The target is the nif-specific ferredoxin III of Vulcanococcus limneticus.

Target sequence: MTLMTTQALTALTFGGNSWTPQFVQSIDQSLCIGCGRCFKSCGRSVLMLRCLDEEGQLIASDDEEDEEYERKVMTIAAQQHCIGCQSCLRACPKNCLSHAPLSL

Starting binder sequence: SDERAYLAMIYAVHVFQQYAPDDEEFMDLIKKPISKDVLKKMKSLLEKKPDTNDPDVKGNIAFIDELLNS

Backbone model:
């Protein structure tokens, strides 16, 4: 069985049932309050807290120490580290995260 | 090898989502880099917490045994 097929990652369980593992795909930044609960529950370096300016644009990571920011939001930094545990989904108080099959 | 160990972890996540999605021992374990020690501990949790008559559980354990012996 290969996890790296062309469309979406789909597998057979050892009991022979089809299932499609669900991985973090997107975060609605308009809902995010920057609390970091999803980041702490994940632990696999999938997520990263970033800064937004007053115009809603992400401040470059190099500049975050030096520039004024309006607020912080969670972003997906390394989706490839995700194992589909959905702990981040359960931790989010604002339901900002969406999960979907991994497309390759 | 690393790909197969990643698969073993995904299969174990599937099992634990059915039986104990908030299990702290399992969640702490899957945060660690893959190693034989992690695989041994994962097998132990699969033998202890879910129903070992479930073919998904039995198969996951057997798969981990293959990886530990390779």
């Amino acid at each position: 069985m290969t996890l790296m097929t062309t469309q979406a990652l789909t597998a057979l369980t050892f009991g022979g049932n089809s299932w499609t593992p669900q991985f973090v795909q997107s975060i609605d930044q308009s809902l995010c309050i920057g609390c970091g609960r999803c980041f702490k529950s994940c632990g696999r370096s999938v997520l990263m807290l970033r800064c937004l300016d007053e115009e809603g644009q992400l401040i470059a990571s190099d500049d975050e120490e030096d520039e004024e920011y309006e607020r912080k939001v969670m972003t997906i930094a390394a989706q490839q580290h995700c194992i589909g545990c959905q702990s981040c989904l359960r931790a989010c108080p604002k339901n900002c995260l969406s999960h979907a099959p991994l497309s390759l | 090898s690393d790909e197969r160990a990643y698969l073993a972890m995904i299969y174990a996540v599937h099992v634990f989502q059915q039986y104990a999605p908030d299990d702290e021992e399992f969640m702490d374990l899957i945060k660690k880099p893959i190693s034989k020690d992690v695989l041994k501990k994962m097998k132990s949790l699969l033998e202890k917490k879910p129903d070992t008559n479930d073919p998904d559980v039995k198969g996951n354990i057997a798969f981990i045994d293959e990886l530990l012996n390779s």

All structures and binding outcomes here come from computation, and none has been measured.

Binder Leu7, in the first helix, has no lasting contact with the target. Does Leu7Val make the association less stable?

Prediction: Yes, much less stable, and the starting design stays. The mutant cannot be placed reliably on the target. No lost contact explains this, though valine's branched side chain may suit the helix less well.

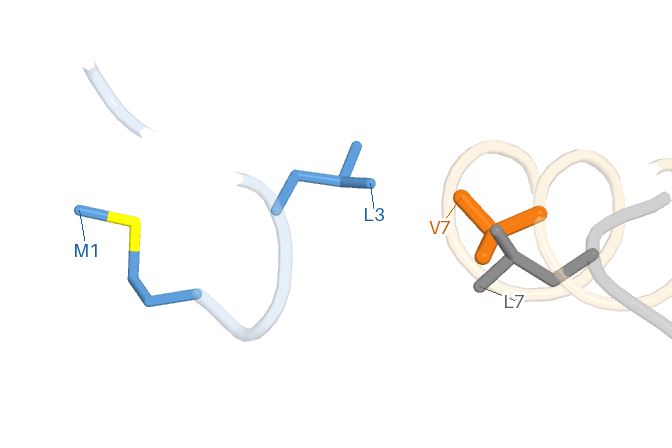
Leu7Val near target Met1 and Leu3, with the old side chain gray, the new one orange and target residues blue. Each close-up shows one of several predicted models, with close polar atoms joined by dashes; some don't hold up in repeat predictions, and the text doesn't count them.

Binder Tyr6 hydrogen-bonds to the backbone of target Cys82 and rests against Ile83, while Gly59, in the fourth helix, grazes target Phe14. Would Tyr6Glu + Gly59Asp tighten or loosen the grip?

Prediction: Loosen it greatly, so both are dropped. No dependable binding arrangement emerges. Each replacement puts a negative charge near a hydrophobic target side chain, and either could be responsible.

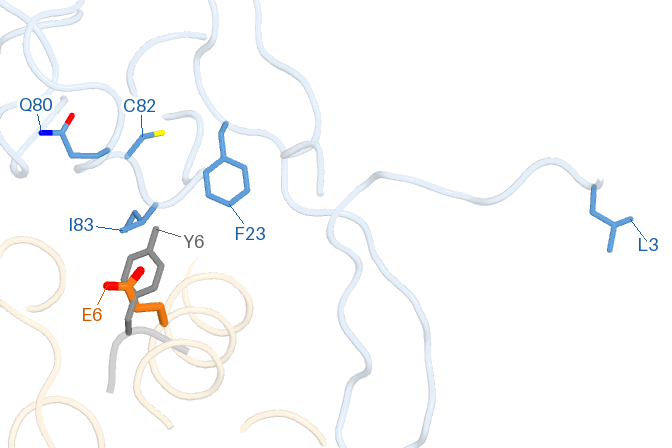
Tyr6Glu with target Phe23, Gln80, Cys82 and Ile83.

Binder Pro21, in the loop after the first helix, hydrogen-bonds through its backbone to target Arg90. Does the Pro21Thr mutant bind more tightly than the best design so far?

Prediction: No, binding is far weaker, and its position on the target is uncertain. Proline stays. Threonine could offer the same backbone oxygen, so the cause may be the loss of proline's stiffening effect on the loop.

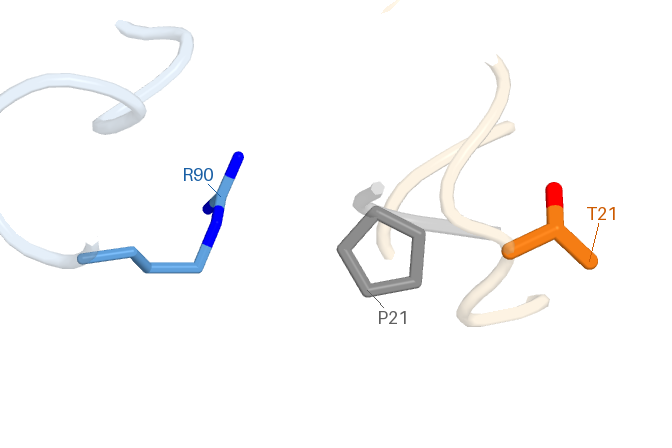
Pro21Thr, overlaid on the earlier complex, with target Arg90.

Binder Phe63, in the fourth helix, lies against target Phe14. Does Phe63Met destabilize the complex?

Prediction: Yes, severely, leaving no trustworthy arrangement, and the replacement is discarded. Methionine is hydrophobic too, but its flexible chain probably cannot stand in for a flat ring meeting another ring.

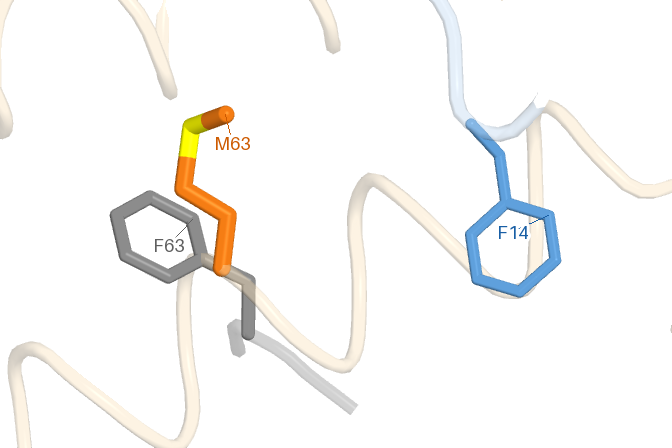
Phe63Met with target Phe14.

Would Leu7Val + Pro21Ile, which changes the binder's noncontacting leucine and the proline bonded to target Arg90, tighten or loosen the grip?

Prediction: Loosen it sharply, with no clear placement, so neither is kept. Leu7Val does this by itself, so we learn only that isoleucine fails to rescue it.

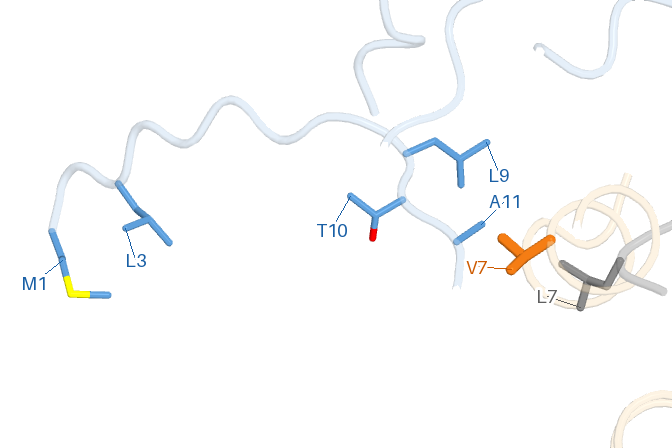
Leu7Val with target Met1, Leu3, Leu9, Thr10 and Ala11.

Take binder Pro21 again, with its bond to target Arg90, and Gly59 at the edge of target Phe14. Does Pro21Glu + Gly59Met bind more tightly than the best design so far?

Prediction: No, far more weakly, and the pair is set aside. Glutamate might in principle pair with arginine, but no reliable complex shows it doing so. A looser loop or crowding at position 59 could each account for the result.

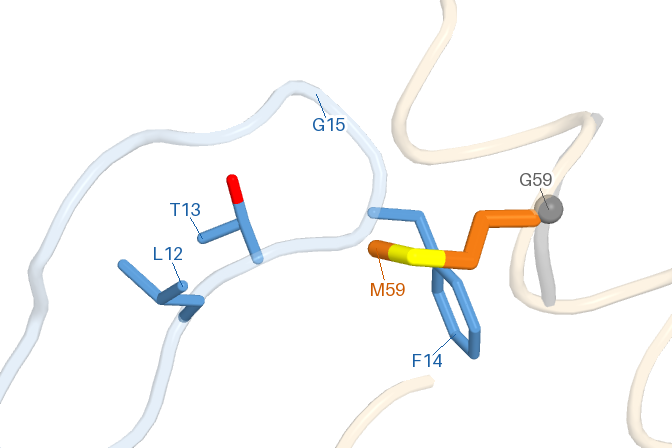
Gly59Met, overlaid on the earlier complex, with target Leu12, Thr13, Phe14 and Gly15.

Binder Lys31, in the second helix, leans on target Gly43. Does Lys31Tyr make the association less stable?

Prediction: Yes, by a wide margin, and lysine remains. The mutant finds no well-defined seat. Glycine presents little besides backbone, which may accommodate a slender, flexible chain better than a broad ring.

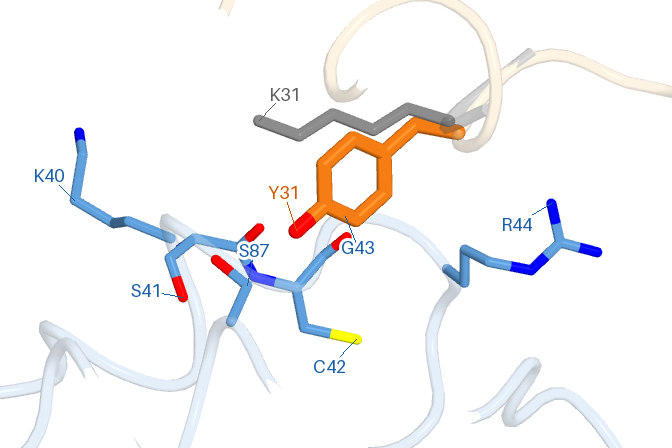
Lys31Tyr, overlaid on the earlier complex, with target Lys40 through Arg44 and Ser87.

Binder Tyr11, in the first helix, contacts target Phe14 and Trp19. Would Tyr11Arg tighten or loosen the grip?

Prediction: Loosen it considerably, with no credible arrangement, so arginine is rejected. A long, charged side chain may be hard to fit into this aromatic patch.

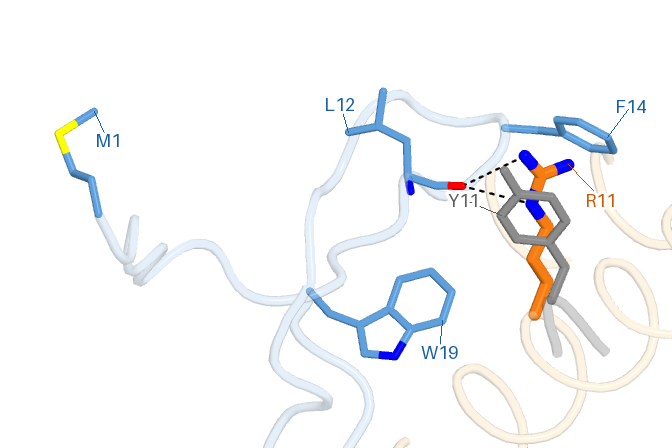
Tyr11Arg with target Leu12, Phe14 and Trp19.

Binder Glu3, near the start of the first helix, makes no persistent target contact. Does Glu3Leu bind more tightly than the best design so far?

Prediction: No, binding is much weaker and the placement doubtful, so glutamate stays. The contacts offer no explanation. A negative charge often stabilizes the beginning of a helix, and losing it may matter.

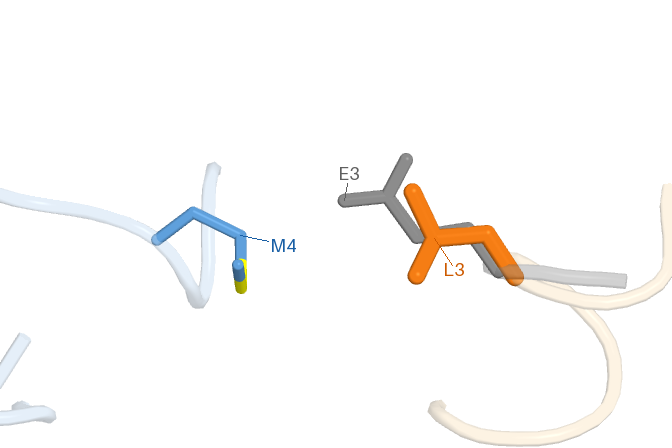
Glu3Leu, overlaid on the earlier complex, with target Met4.

Binder Tyr11 sits against target Phe14 and Trp19, while Ser35, in a loop, has no regular contact. Does Tyr11Gln + Ser35Thr make the association less stable?

Prediction: No, it becomes more stable, and this mutant is now the best design so far. Gln11 still touches Phe14 and Trp19, adds target Thr13, and hydrogen-bonds to the backbone of target Leu12 and Phe14. Elsewhere, binder Leu7 reaches Phe14 and binder Asp56 bonds to target Asn17. A neutral amide suits exposed backbone, which may explain the gain. Thr35 makes no lasting contact, but its share cannot be separated out.

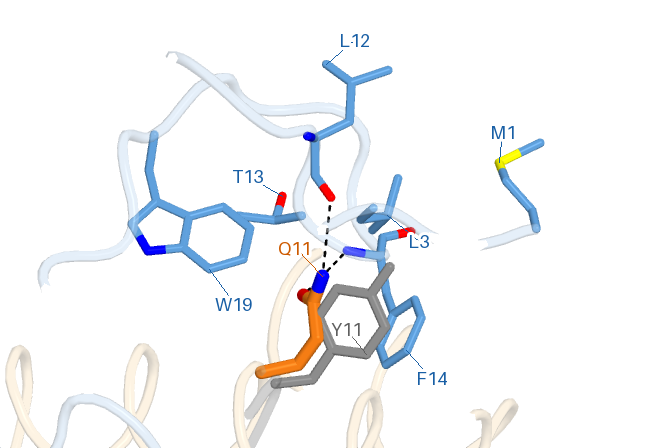
Tyr11Gln with target Leu12, Thr13, Phe14 and Trp19.

Binder Ile10, in the first helix, nestles among target Trp19, Phe23 and Ile83. Would Ile10Leu tighten or loosen the grip?

Prediction: Loosen it drastically, with no settled position on the target, so isoleucine is retained. The two side chains have the same atoms but branch differently, suggesting that this hydrophobic site reads shape closely.

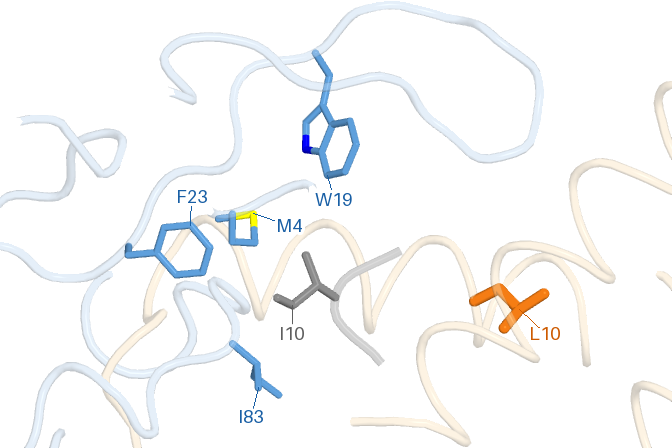
Ile10Leu, overlaid on the earlier complex, with target Trp19, Phe23 and Ile83.

Binder Tyr6 bonds to the backbone of target Cys82 and touches Ile83, and binder Lys31 meets target Gly43. Does Tyr6Phe + Lys31Phe bind more tightly than the best design so far?

Prediction: No, it binds far more weakly, without a reliable arrangement, and both are dropped. Position 6 loses its hydrogen-bonding hydroxyl, and position 31 again receives a ring. Since Lys31Tyr is damaging alone, the ring could be enough.

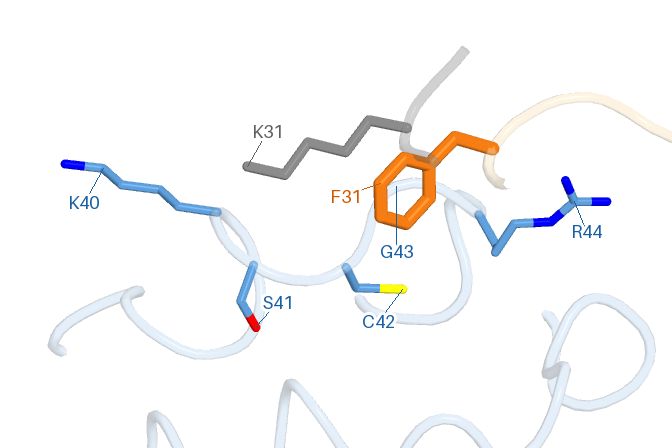
Lys31Phe with target Lys40 through Arg44.

Binder Leu7 now touches target Phe14, and Gln11 bonds to the backbone of target Leu12 and Phe14 while contacting Thr13 and Trp19. Does Leu7Tyr + Gln11Met destabilize the complex?

Prediction: Yes, greatly, and neither is carried forward. The mutant's placement is unresolved. Methionine cannot make the amide's bonds and tyrosine may crowd position 7, but the two effects are not separated.

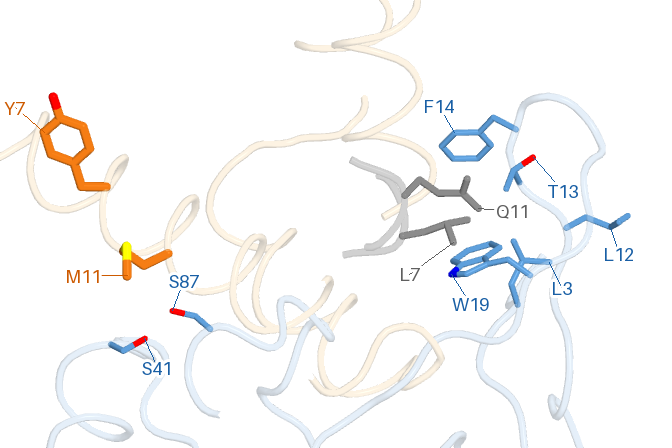
Leu7Tyr + Gln11Met, overlaid on the earlier complex, with target residues including Leu12, Thr13, Phe14 and Trp19.

Binder Gln17, in the first helix, hydrogen-bonds to the backbone of target Gly84 and Cys85, while Pro55, in the fourth, only brushes target Phe14 and Gly15. Would Gln17Met + Pro55Tyr tighten or loosen the grip?

Prediction: Loosen it a great deal, with no convincing arrangement, so both are discarded. The cause could be the lost amide at 17, the bulky ring at 55, or both.

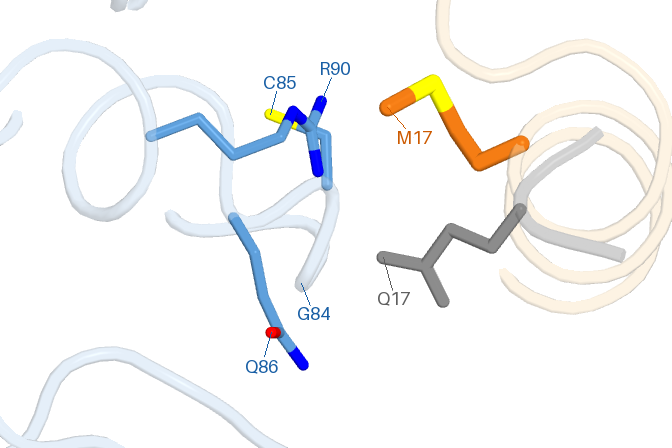
Gln17Met, overlaid on the earlier complex, with target Gly84, Cys85, Gln86 and Arg90.

Return to binder Tyr6, bonded to the backbone of target Cys82 and resting on Ile83. Does Tyr6Arg bind more tightly than the best design so far?

Prediction: Yes, it binds more tightly and becomes the best design so far. Arg6 gives up the Ile83 contact but bonds to the backbone of both target Gln80 and Cys82. Backbone oxygens welcome a hydrogen-bond donor, which may be why arginine suits a position where the glutamate and phenylalanine mutants fare badly.

Other contacts shift too. Binder Lys32 bonds through its backbone to target Arg44, Ile34 touches that arginine, and Pro55 settles against target Gly15. Binder Gln17 loses its bond to Gly84, and Pro21 and Asp22 both release target Arg90, so the Arg90 contacts appear dispensable.

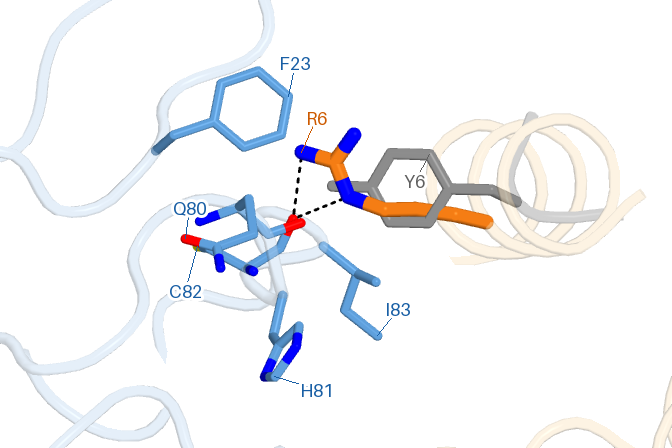
Tyr6Arg with target Phe23 and Gln80 through Ile83.

Binder Pro50 lies in a loop with no sustained target contact. Does Pro50Leu make the association less stable?

Prediction: No, it becomes more stable, and this mutant takes over as the best design so far. Leu50 makes no lasting contact either, and binder Val13 even loses touch with target Ile83. The contacts do not explain the gain, which may arise within the binder's own fold.

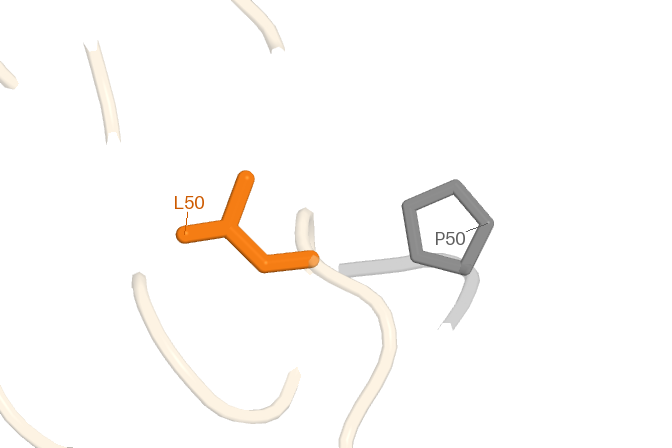
Pro50Leu, with the previous binder overlaid on the new complex and no target residue near enough to draw.

Binder Arg6 bonds to the backbone of target Gln80 and Cys82. Binder Gln11 bonds to that of target Leu12 and Phe14, and touches Thr13, Phe14 and Trp19. Would Arg6Lys + Gln11Tyr tighten or loosen the grip?

Prediction: Tighten it, and both are kept. Lys6 bonds to the Gln80 backbone and lies against Ile83, probably because it combines a donor tip with a hydrocarbon stem. Tyr11 trades the backbone bonds for its original ring contacts with Phe14 and Trp19. Binder Leu7 moves from target Phe14 to Leu104, and Asp56 lets go of target Asn17. Neither replacement can be credited alone, but glutamine's bonds are evidently not essential.

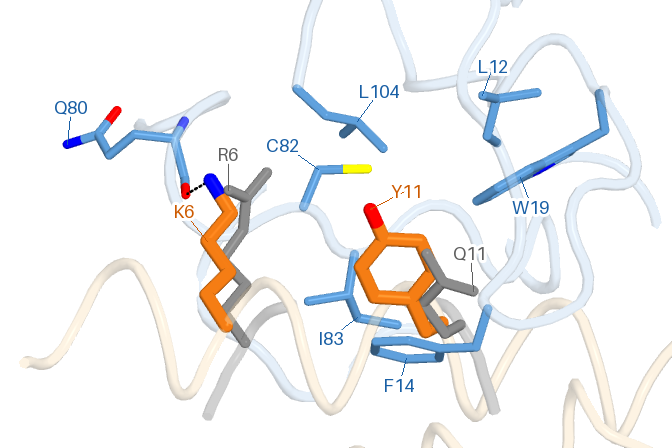
Arg6Lys + Gln11Tyr with target residues including Phe14, Trp19, Gln80, Ile83 and Leu104.

This last mutant is the best overall, predicted to bind far better than the starting design and with a confidently modelled interface. Its net changes are Tyr6Lys + Ser35Thr + Pro50Leu.

Final binder sequence: SDERAKLAMIYAVHVFQQYAPDDEEFMDLIKKPITKDVLKKMKSLLEKKLDTNDPDVKGNIAFIDELLNS

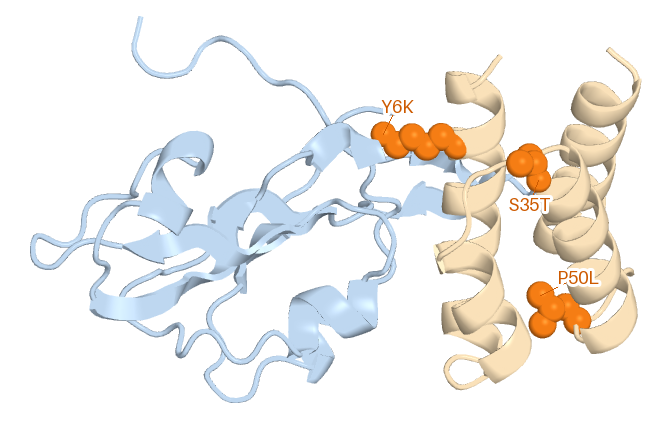
The final complex, with the target pale blue, the binder pale orange and the side chains that differ from the start as orange spheres.

What, then, does this target want from a binder? The predictions favor close hydrophobic cover of two patches. Around target Phe23, Ile83, Cys85 and Leu104, that comes from binder Leu7, Met9, Ile10, Val13, Met27 and Ile30, with isoleucine preferred over leucine at 10. Around target Phe14 and Trp19, it comes from binder Tyr11, His14, Asn60 and Phe63. A ring is favored at 63, while 11 accepts tyrosine or glutamine.

The predictions also favor polar groups that reach the target's backbone, especially a long, positively charged donor at binder position 6, near target Gln80. The final model also has binder Gln17 bonded to target Cys85, and Asp56 to Thr13 and Gly15. Flexible Lys31 rests on target Gly43, while the binder backbone at 30 and 32 holds target Arg44.

The predictions argue against a ring at binder position 31, arginine at 11, methionine at 63, valine at 7, leucine at 3 or 10, and threonine in place of Pro21. Acidic residues at 6 and 59 and the loss of Gln17 are suspect too, though tested only in pairs. Positions away from the target also deserve attention, since predicted binding falls with Glu3Leu and rises with Pro50Leu.